Biochemist: The target is a 4Fe-4S ferredoxin-type domain-containing protein from Clostridia: MLGKRYDVFEKIGGRRNMCAECGMNPCHPRCPNAPEPVPVHECVKCGYGILVGDKFWDSPEGKICEECVDDMSAEEILKLCGESLTEAEKEER

The starting nanobody, numbered sequentially, is: EVQLVESGGGLVKPGGSLRLSCAASGFTFSESIMAWFRQAPGKEREFVSAIDDDGITDYARSVKGRFTISRDNAKNSLYLQMNSLRAEDTAVYYCAAMIRSYDGGYILFNLYWGQGTLVTVSS

The two are predicted to dock like this:
Amino acid sequence: MLGKRYDVFEKIGGRRNMCAECGMNPCHPRCPNAPEPVPVHECVKCGYGILVGDKFWDSPEGKICEECVDDMSAEEILKLCGESLTEAEKEER
Amino acid sequence: EVQLVESGGGLVKPGGSLRLSCAASGFTFSESIMAWFRQAPGKEREFVSAIDDDGITDYARSVKGRFTISRDNAKNSLYLQMNSLRAEDTAVYYCAAMIRSYDGGYILFNLYWGQGTLVTVSS
Repeated sequence: MLGKRYDVFEKIGGRRNMCAECGMNPCHPRCPNAPEPVPVHECVKCGYGILVGDKFWDSPEGKICEECVDDMSAEEILKLCGESLTEAEKEER
Repeated sequence: EVQLVESGGGLVKPGGSLRLSCAASGFTFSESIMAWFRQAPGKEREFVSAIDDDGITDYARSVKGRFTISRDNAKNSLYLQMNSLRAEDTAVYYCAAMIRSYDGGYILFNLYWGQGTLVTVSS
């Protein structure tokens, strides 16, 4: 293997080693050897992570996961929307 | 185009009753959350009542037991039956529609307002 070029490719993720469990590099997301998924957001209601691909509401008080949105009452959602409405009413009309 | 048109406001004596209506168009009414808000002079707009697409209702404490929200999905109409009216119920009443949608992973709530109908409770 030629030194510097192959070393650069190897350092930037060009490695030929495959995971023994899933056969991939990097590991398949469901592989037991895969790192735990890193949340992109945190739900302000329940504190659980929101992953890439999950549905969430970007509310005035923070990100709220779909499960927590589904558990919120109509009054609670409307009150949060009312807090943002002063800024958004002119754009939404 | 979303349109909400309130009607049924007017002058009523204390202890009287009034029924507000809101005719809706331009969206799937049966899938929306519908609500009534009111704004008295010099005060902020306040929540009165809501009804979701499953028919579950919410009421502000000040109106609970006196006001009844209902919807008729076949007529695209929202109603507010107001009984035992008091002077402090005097306000402009607004029909509101909240429509849930998705943009990729984002949950969006779009909120639309009618023009309002005036309710005056006075001797």

Structural biologist: All the structures and binding effects we discuss are predicted rather than measured.

Biochemist: In the binder's CDR3, G105 makes a backbone hydrogen bond with target F56. What is the net effect of G105T?

Structural biologist: A predicted loss in binding, with no reliable pose. Threonine branches close to the backbone, which may hinder pairing with the target's strand.

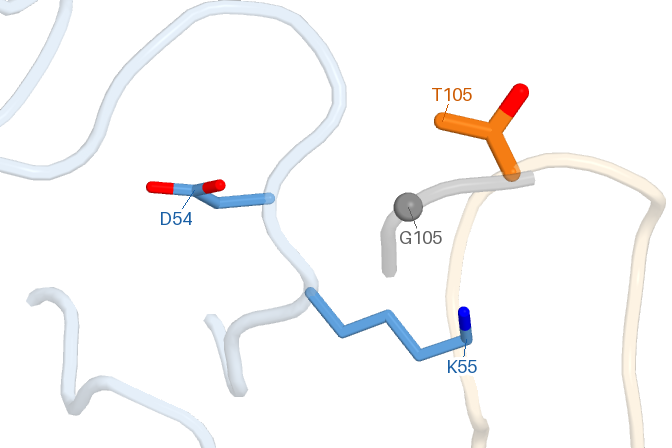
G105T overlaid on the parent pose near target D54 and K55, with the old side chain gray, the new orange and target residues blue. These views use one predicted model apiece and draw its polar contacts as dashes; the description keeps to bonds found in a majority of the models.

Biochemist: M98 in CDR3 rests against target I77 and L78. Is the M98V mutant the better binder?

Structural biologist: Yes, predicted better, so it becomes the parent sequence. Valine keeps target L78, which binder A35 now also touches. A shorter side chain may let that helix settle closer.

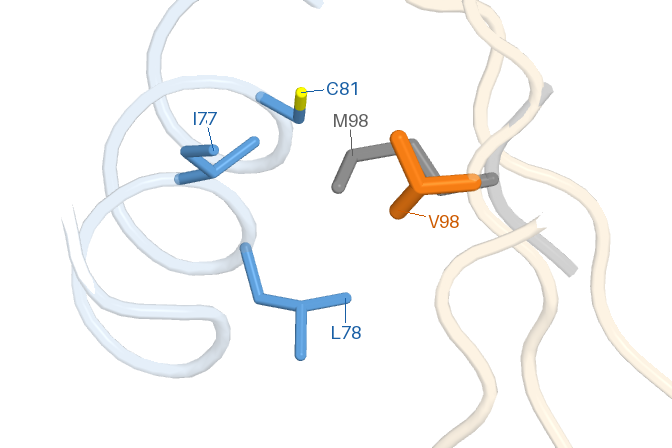
M98V beside target I77, L78 and C81.

Biochemist: A50 in CDR2 grazes target A74 and L78. Would binding be better or worse after A50H?

Structural biologist: Far worse, the prediction says, and no convincing pose emerges. There is probably too little room for a ring against the helix.

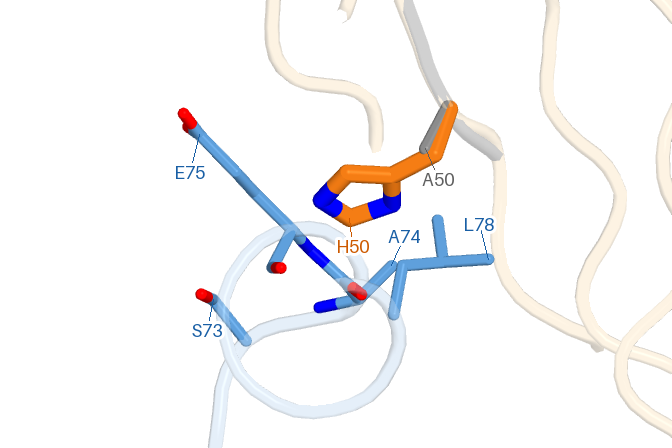
A50H on the parent pose, near target A74 and L78.

Biochemist: In CDR3, Y102 touches target K55 and hydrogen-bonds to E66. Binder I107 pairs with the backbone of target F56 and nestles among K55, W57, E66 and V69. Does Y102D with I107F bind more tightly?

Structural biologist: No, predicted binding is much weaker, with no dependable pose. Aspartate may repel target E66, or phenylalanine may overfill its space; the pair doesn't separate these.

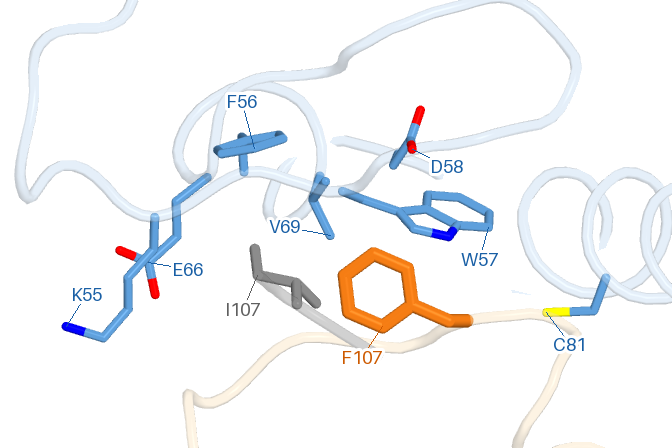
I107F on the parent pose, near target F56, W57 and V69.

Biochemist: Binder G105 pairs with target F56, while neighboring Y106 lies against target F56 and D58. How do you rate G105D with Y106W?

Structural biologist: Harmful, by prediction. Tryptophan keeps the same partners, and aspartate adds contacts with target G53 and D54, including a hydrogen bond to the G53 backbone. Those gains don't explain a loss, though placing a negative charge near target D54 might.

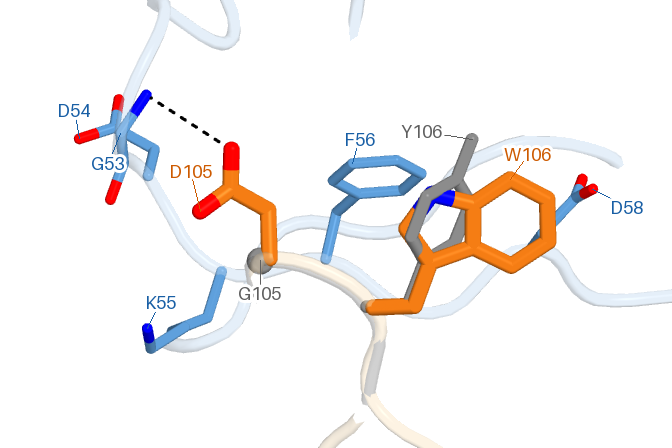
G105D and Y106W beside target G53, D54, F56 and D58.

Biochemist: Binder A50 skims the target helix, and R100 in CDR3 forms salt bridges with target E66 and D70. What is the net effect of A50G with R100N?

Structural biologist: A large predicted loss, with the pose unresolved. Neutral asparagine cannot replace those salt bridges, which I suspect matters most, although glycine could also loosen the binder.

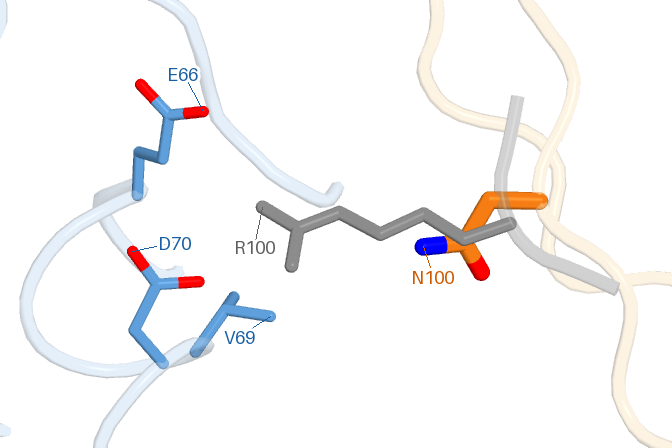
R100N on the parent pose, near target E66 and D70.

Biochemist: In CDR3, G105 bonds to the backbone of target F56, and L111 touches target C81. Is G105Q with L111I the better binder?

Structural biologist: Yes, predicted better, and both swaps enter the parent sequence. Glutamine keeps the backbone pairing, lies along target V52 to D54, and hydrogen-bonds to the backbones of L51, G53 and D54. Isoleucine retains target C81, while binder F47 gains target L78 and binder G104 bonds to target K55. Glutamine's long, neutral amide plausibly suits the loop's exposed backbone, but its effect isn't isolated.

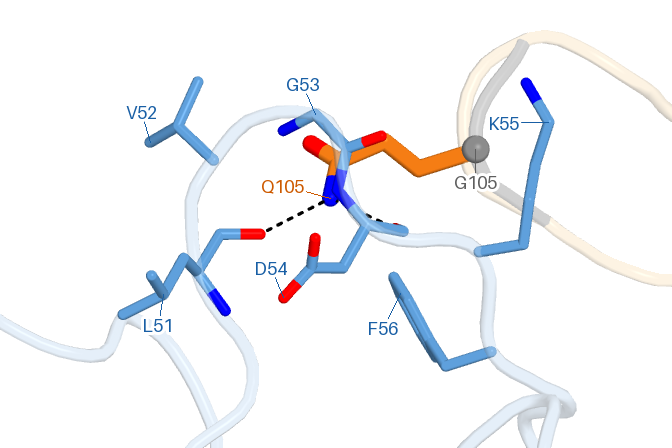
G105Q beside target L51 through F56.

Biochemist: D53 in the binder's CDR2 has no lasting target contact, and I111 touches target C81. Better or worse after D53K with I111L?

Structural biologist: Better, as modelled, so both carry forward. The restored leucine reaches target L85 as well as C81. Binder A50 gains target A74, while binder F47 loses target L78. Lysine finds no steady partner, but might favor this acidic target from a distance. Either swap could be responsible.

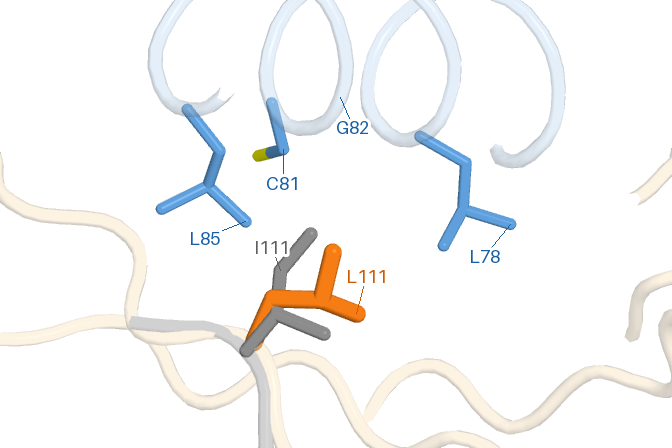
I111L beside target C81 and L85.

Biochemist: Binder Y102 contacts target K55 and E66, and F109 in CDR3 sits among target W57, V69, I77 and C81. Does Y102T with F109W bind more tightly?

Structural biologist: No, binding is predicted to weaken. Tryptophan keeps the same neighbors and threonine still touches target K55, but the hydrogen bond to E66 goes, as does binder G104's to K55. Those losses or the larger ring could account for it.

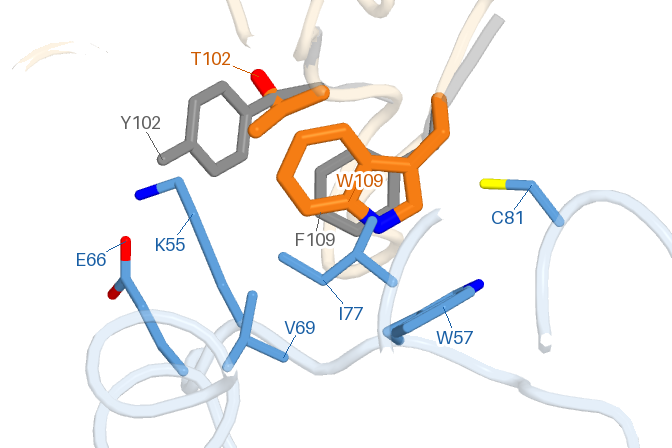
Y102T and F109W beside target K55, W57, E66 and I77.

Biochemist: Binder I107 fits between the target's F56 strand and its E66 and V69. Rate I107Y.

Structural biologist: Very harmful in the prediction, leaving no trustworthy pose. A site suited to a compact aliphatic group probably cannot take a long ring with a polar tip.

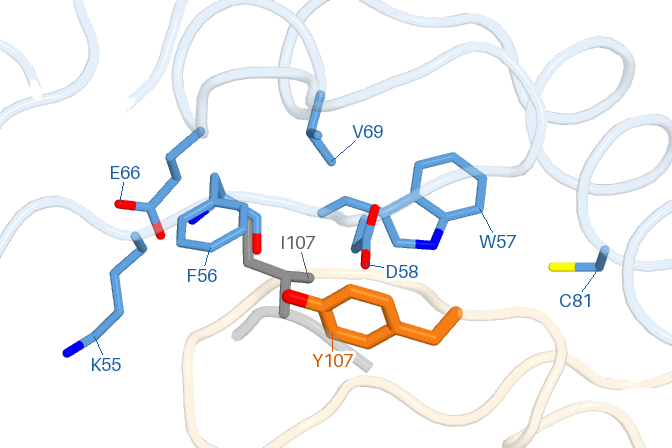
I107Y on the parent pose, near target W57, E66 and V69.

Biochemist: Y59 in CDR2 brushes target E75, and binder R100 bridges to target E66 and D70. What is the net effect of Y59T with R100G?

Structural biologist: A large computed loss, without a clear pose. Removing the salt bridges seems the likelier cause, given how little Y59 touches, but both changed together.

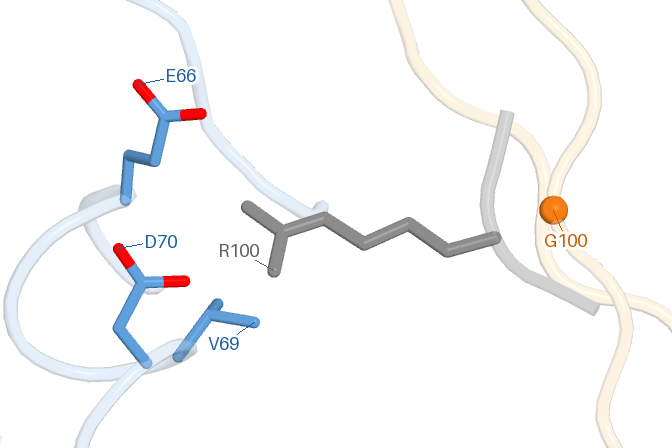
R100G on the parent pose, near target E66 and D70.

Biochemist: Binder F109 covers target W57, V69, I77 and C81. Is the F109N mutant the better binder?

Structural biologist: No, predicted far worse, and it cannot be placed reliably. A small polar amide would presumably cover that hydrophobic patch poorly and be costly to bury.

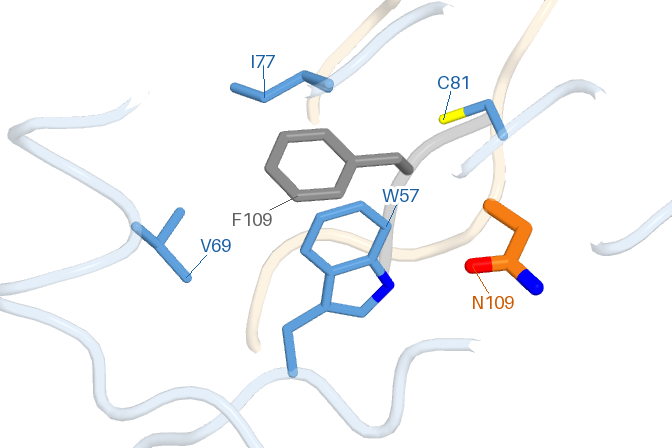
F109N on the parent pose, near target W57, V69, I77 and C81.

Biochemist: Binder L111 leans on target C81 and L85. Better or worse after L111M?

Structural biologist: Neither; predicted binding is similar, so the parent sequence keeps leucine. Methionine shifts to target L78, which binder F47 also gains, while binder A50 loses target A74. These hydrophobic contacts seem to trade about evenly.

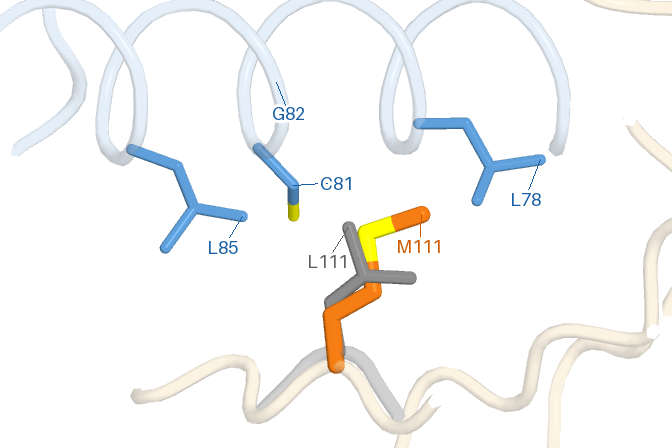
L111M beside target L78, C81 and L85.

Biochemist: Binder Y59 just reaches target E75, and F109 fills the patch around target W57. Does Y59N with F109L bind more tightly?

Structural biologist: No, computed binding is essentially unchanged, and neither swap is kept. Asparagine still grazes target E75, and leucine retains only W57. Binder V98 gains target C81, while binder I107 loses target V69. Leucine may be hydrophobic and large enough to serve despite its reduced reach.

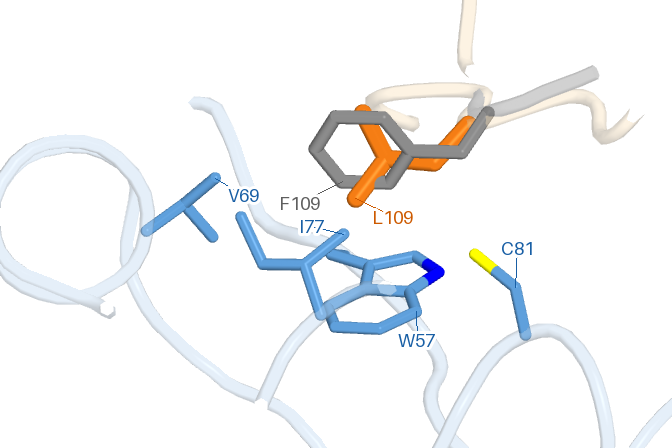
F109L beside target W57, V69, I77 and C81.

Biochemist: I33 in CDR1 meets target A74, I77 and L78, while binder Q105 bonds to the backbones of target L51, D54 and F56. Rate I33T with Q105I.

Structural biologist: Strongly harmful, by prediction, with no settled pose. Threonine adds polarity against a hydrophobic helix face, and isoleucine branches early and lacks glutamine's hydrogen-bonding amide. Either could be the cause.

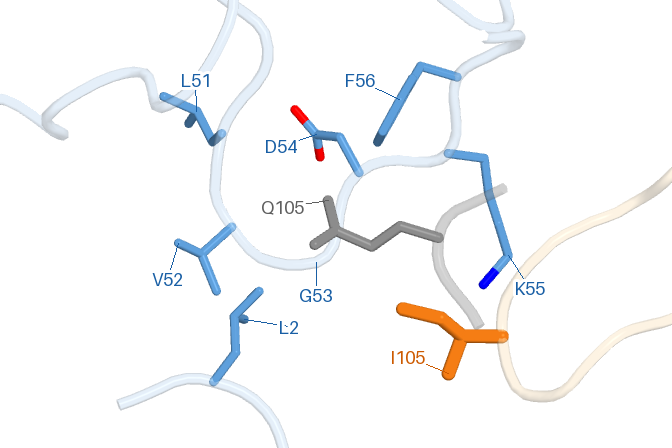
Q105I on the parent pose, near target L51 through F56.

Biochemist: Binder R100 pairs with the carboxylates of target E66 and D70. What is the net effect of R100Y alone?

Structural biologist: A large loss in predicted binding, and no credible pose. This single swap points to arginine itself mattering, probably because bulk and a hydroxyl cannot substitute for positive charge.

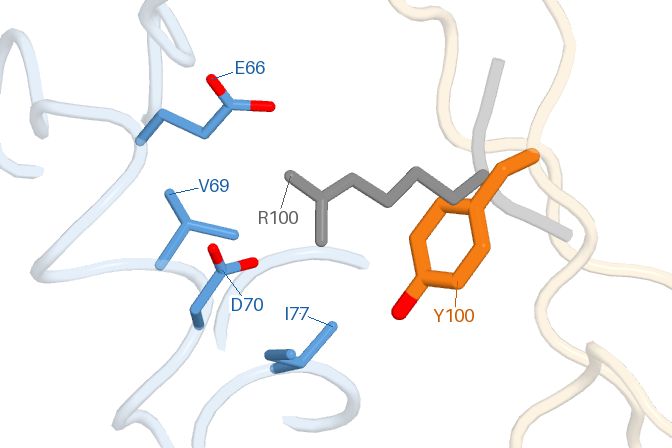
R100Y on the parent pose, near target E66 and D70.

Biochemist: Binder Y59 lightly touches target E75, and I107 sits against target K55 to W57, E66 and V69. Is Y59R with I107Y the better binder?

Structural biologist: No, predicted far worse, with its placement uncertain. I107Y alone fares similarly, so any attraction between arginine and target E75 apparently fails to offset the likely crowding.

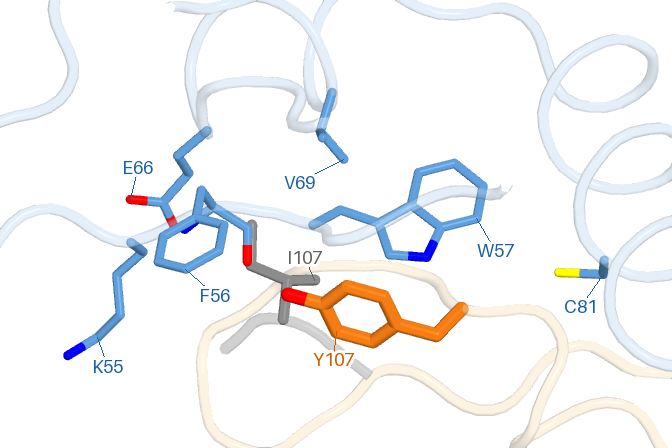
I107Y on the parent pose, near target F56, W57 and V69.

Biochemist: A35 in CDR1 touches target L78, and binder L111 meets target C81 and L85. Better or worse after A35M with L111W?

Structural biologist: Much worse, as modelled, with no reliable arrangement. Both swaps add bulk against the same helix, so either might push it away.

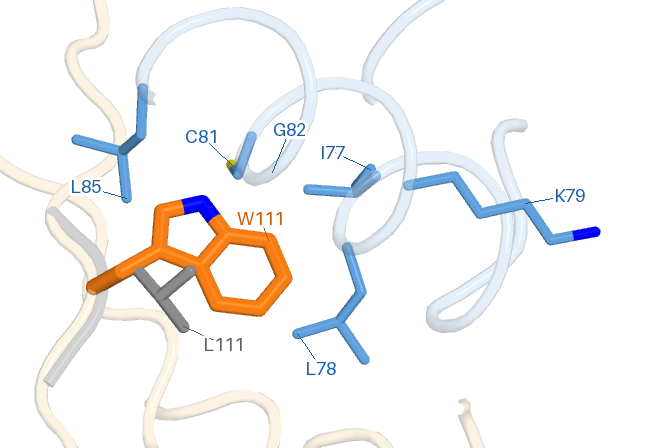
L111W on the parent pose, near target L78, C81 and L85.

Biochemist: In CDR3, the G104 backbone bonds to target K55, and F109 contacts target W57, V69, I77 and C81. Does G104D with F109V bind more tightly?

Structural biologist: No, weaker binding is expected. Aspartate only skims target K55, and valine keeps just W57 and C81. Binder F47 gains target L78, but binder A50, R100 and I107 lose target A74, E66 and V69, respectively. Valine may underfill the patch, or replacing glycine may distort the loop.

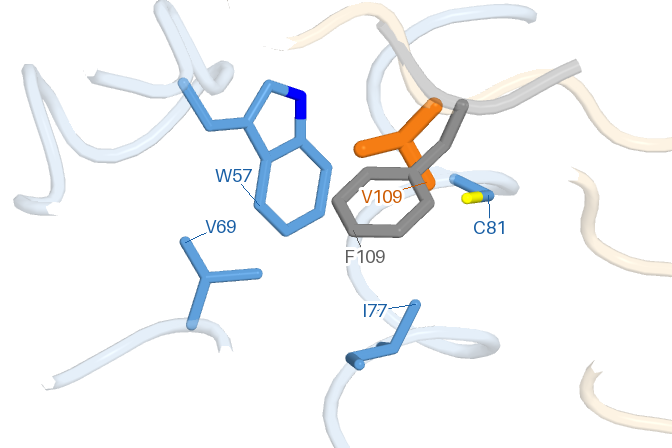
F109V beside target W57, V69, I77 and C81.

Biochemist: Which sequence is best overall?

Structural biologist: The one carrying D53K, M98V and G105Q, with leucine back at 111. It is predicted to bind far better than the start, and its modelled interface is moderately confident: EVQLVESGGGLVKPGGSLRLSCAASGFTFSESIMAWFRQAPGKEREFVSAIDKDGITDYARSVKGRFTISRDNAKNSLYLQMNSLRAEDTAVYYCAAVIRSYDGQYILFNLYWGQGTLVTVSS

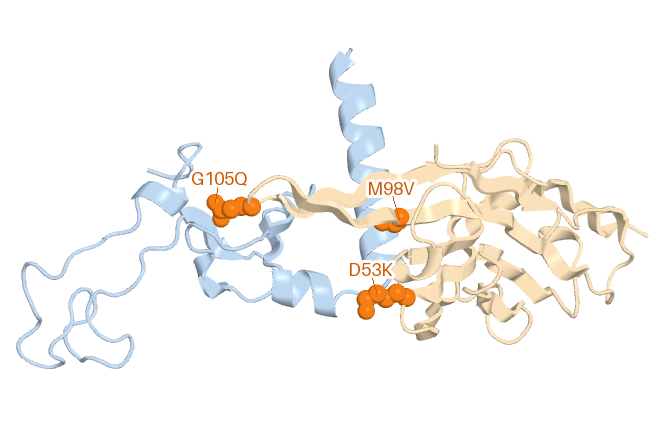
The final complex, with the target pale blue, the binder pale orange and the side chains changed by D53K, M98V and G105Q as orange spheres.

Biochemist: What does this target want from a binder?

Structural biologist: The predictions favor a CDR3 that pairs with the backbone of target F56 through binder positions 105 and 107. Around that pairing, they favor compact isoleucine at 107, a hydrophobic group such as phenylalanine or perhaps leucine at 109, and arginine at 100 facing target E66 and D70. Paired swaps suggest, less firmly, glutamine at 105 for the target loop's backbone, tyrosine at 102 and glycine at 104.

Against the target helix around L78, they favor modest hydrophobic side chains: binder I33, A35, A50, V98 and leucine or methionine at 111. They argue against removing the charge at 100, making 109 polar, putting rings at 50 or 107, and branching close to the backbone at 105.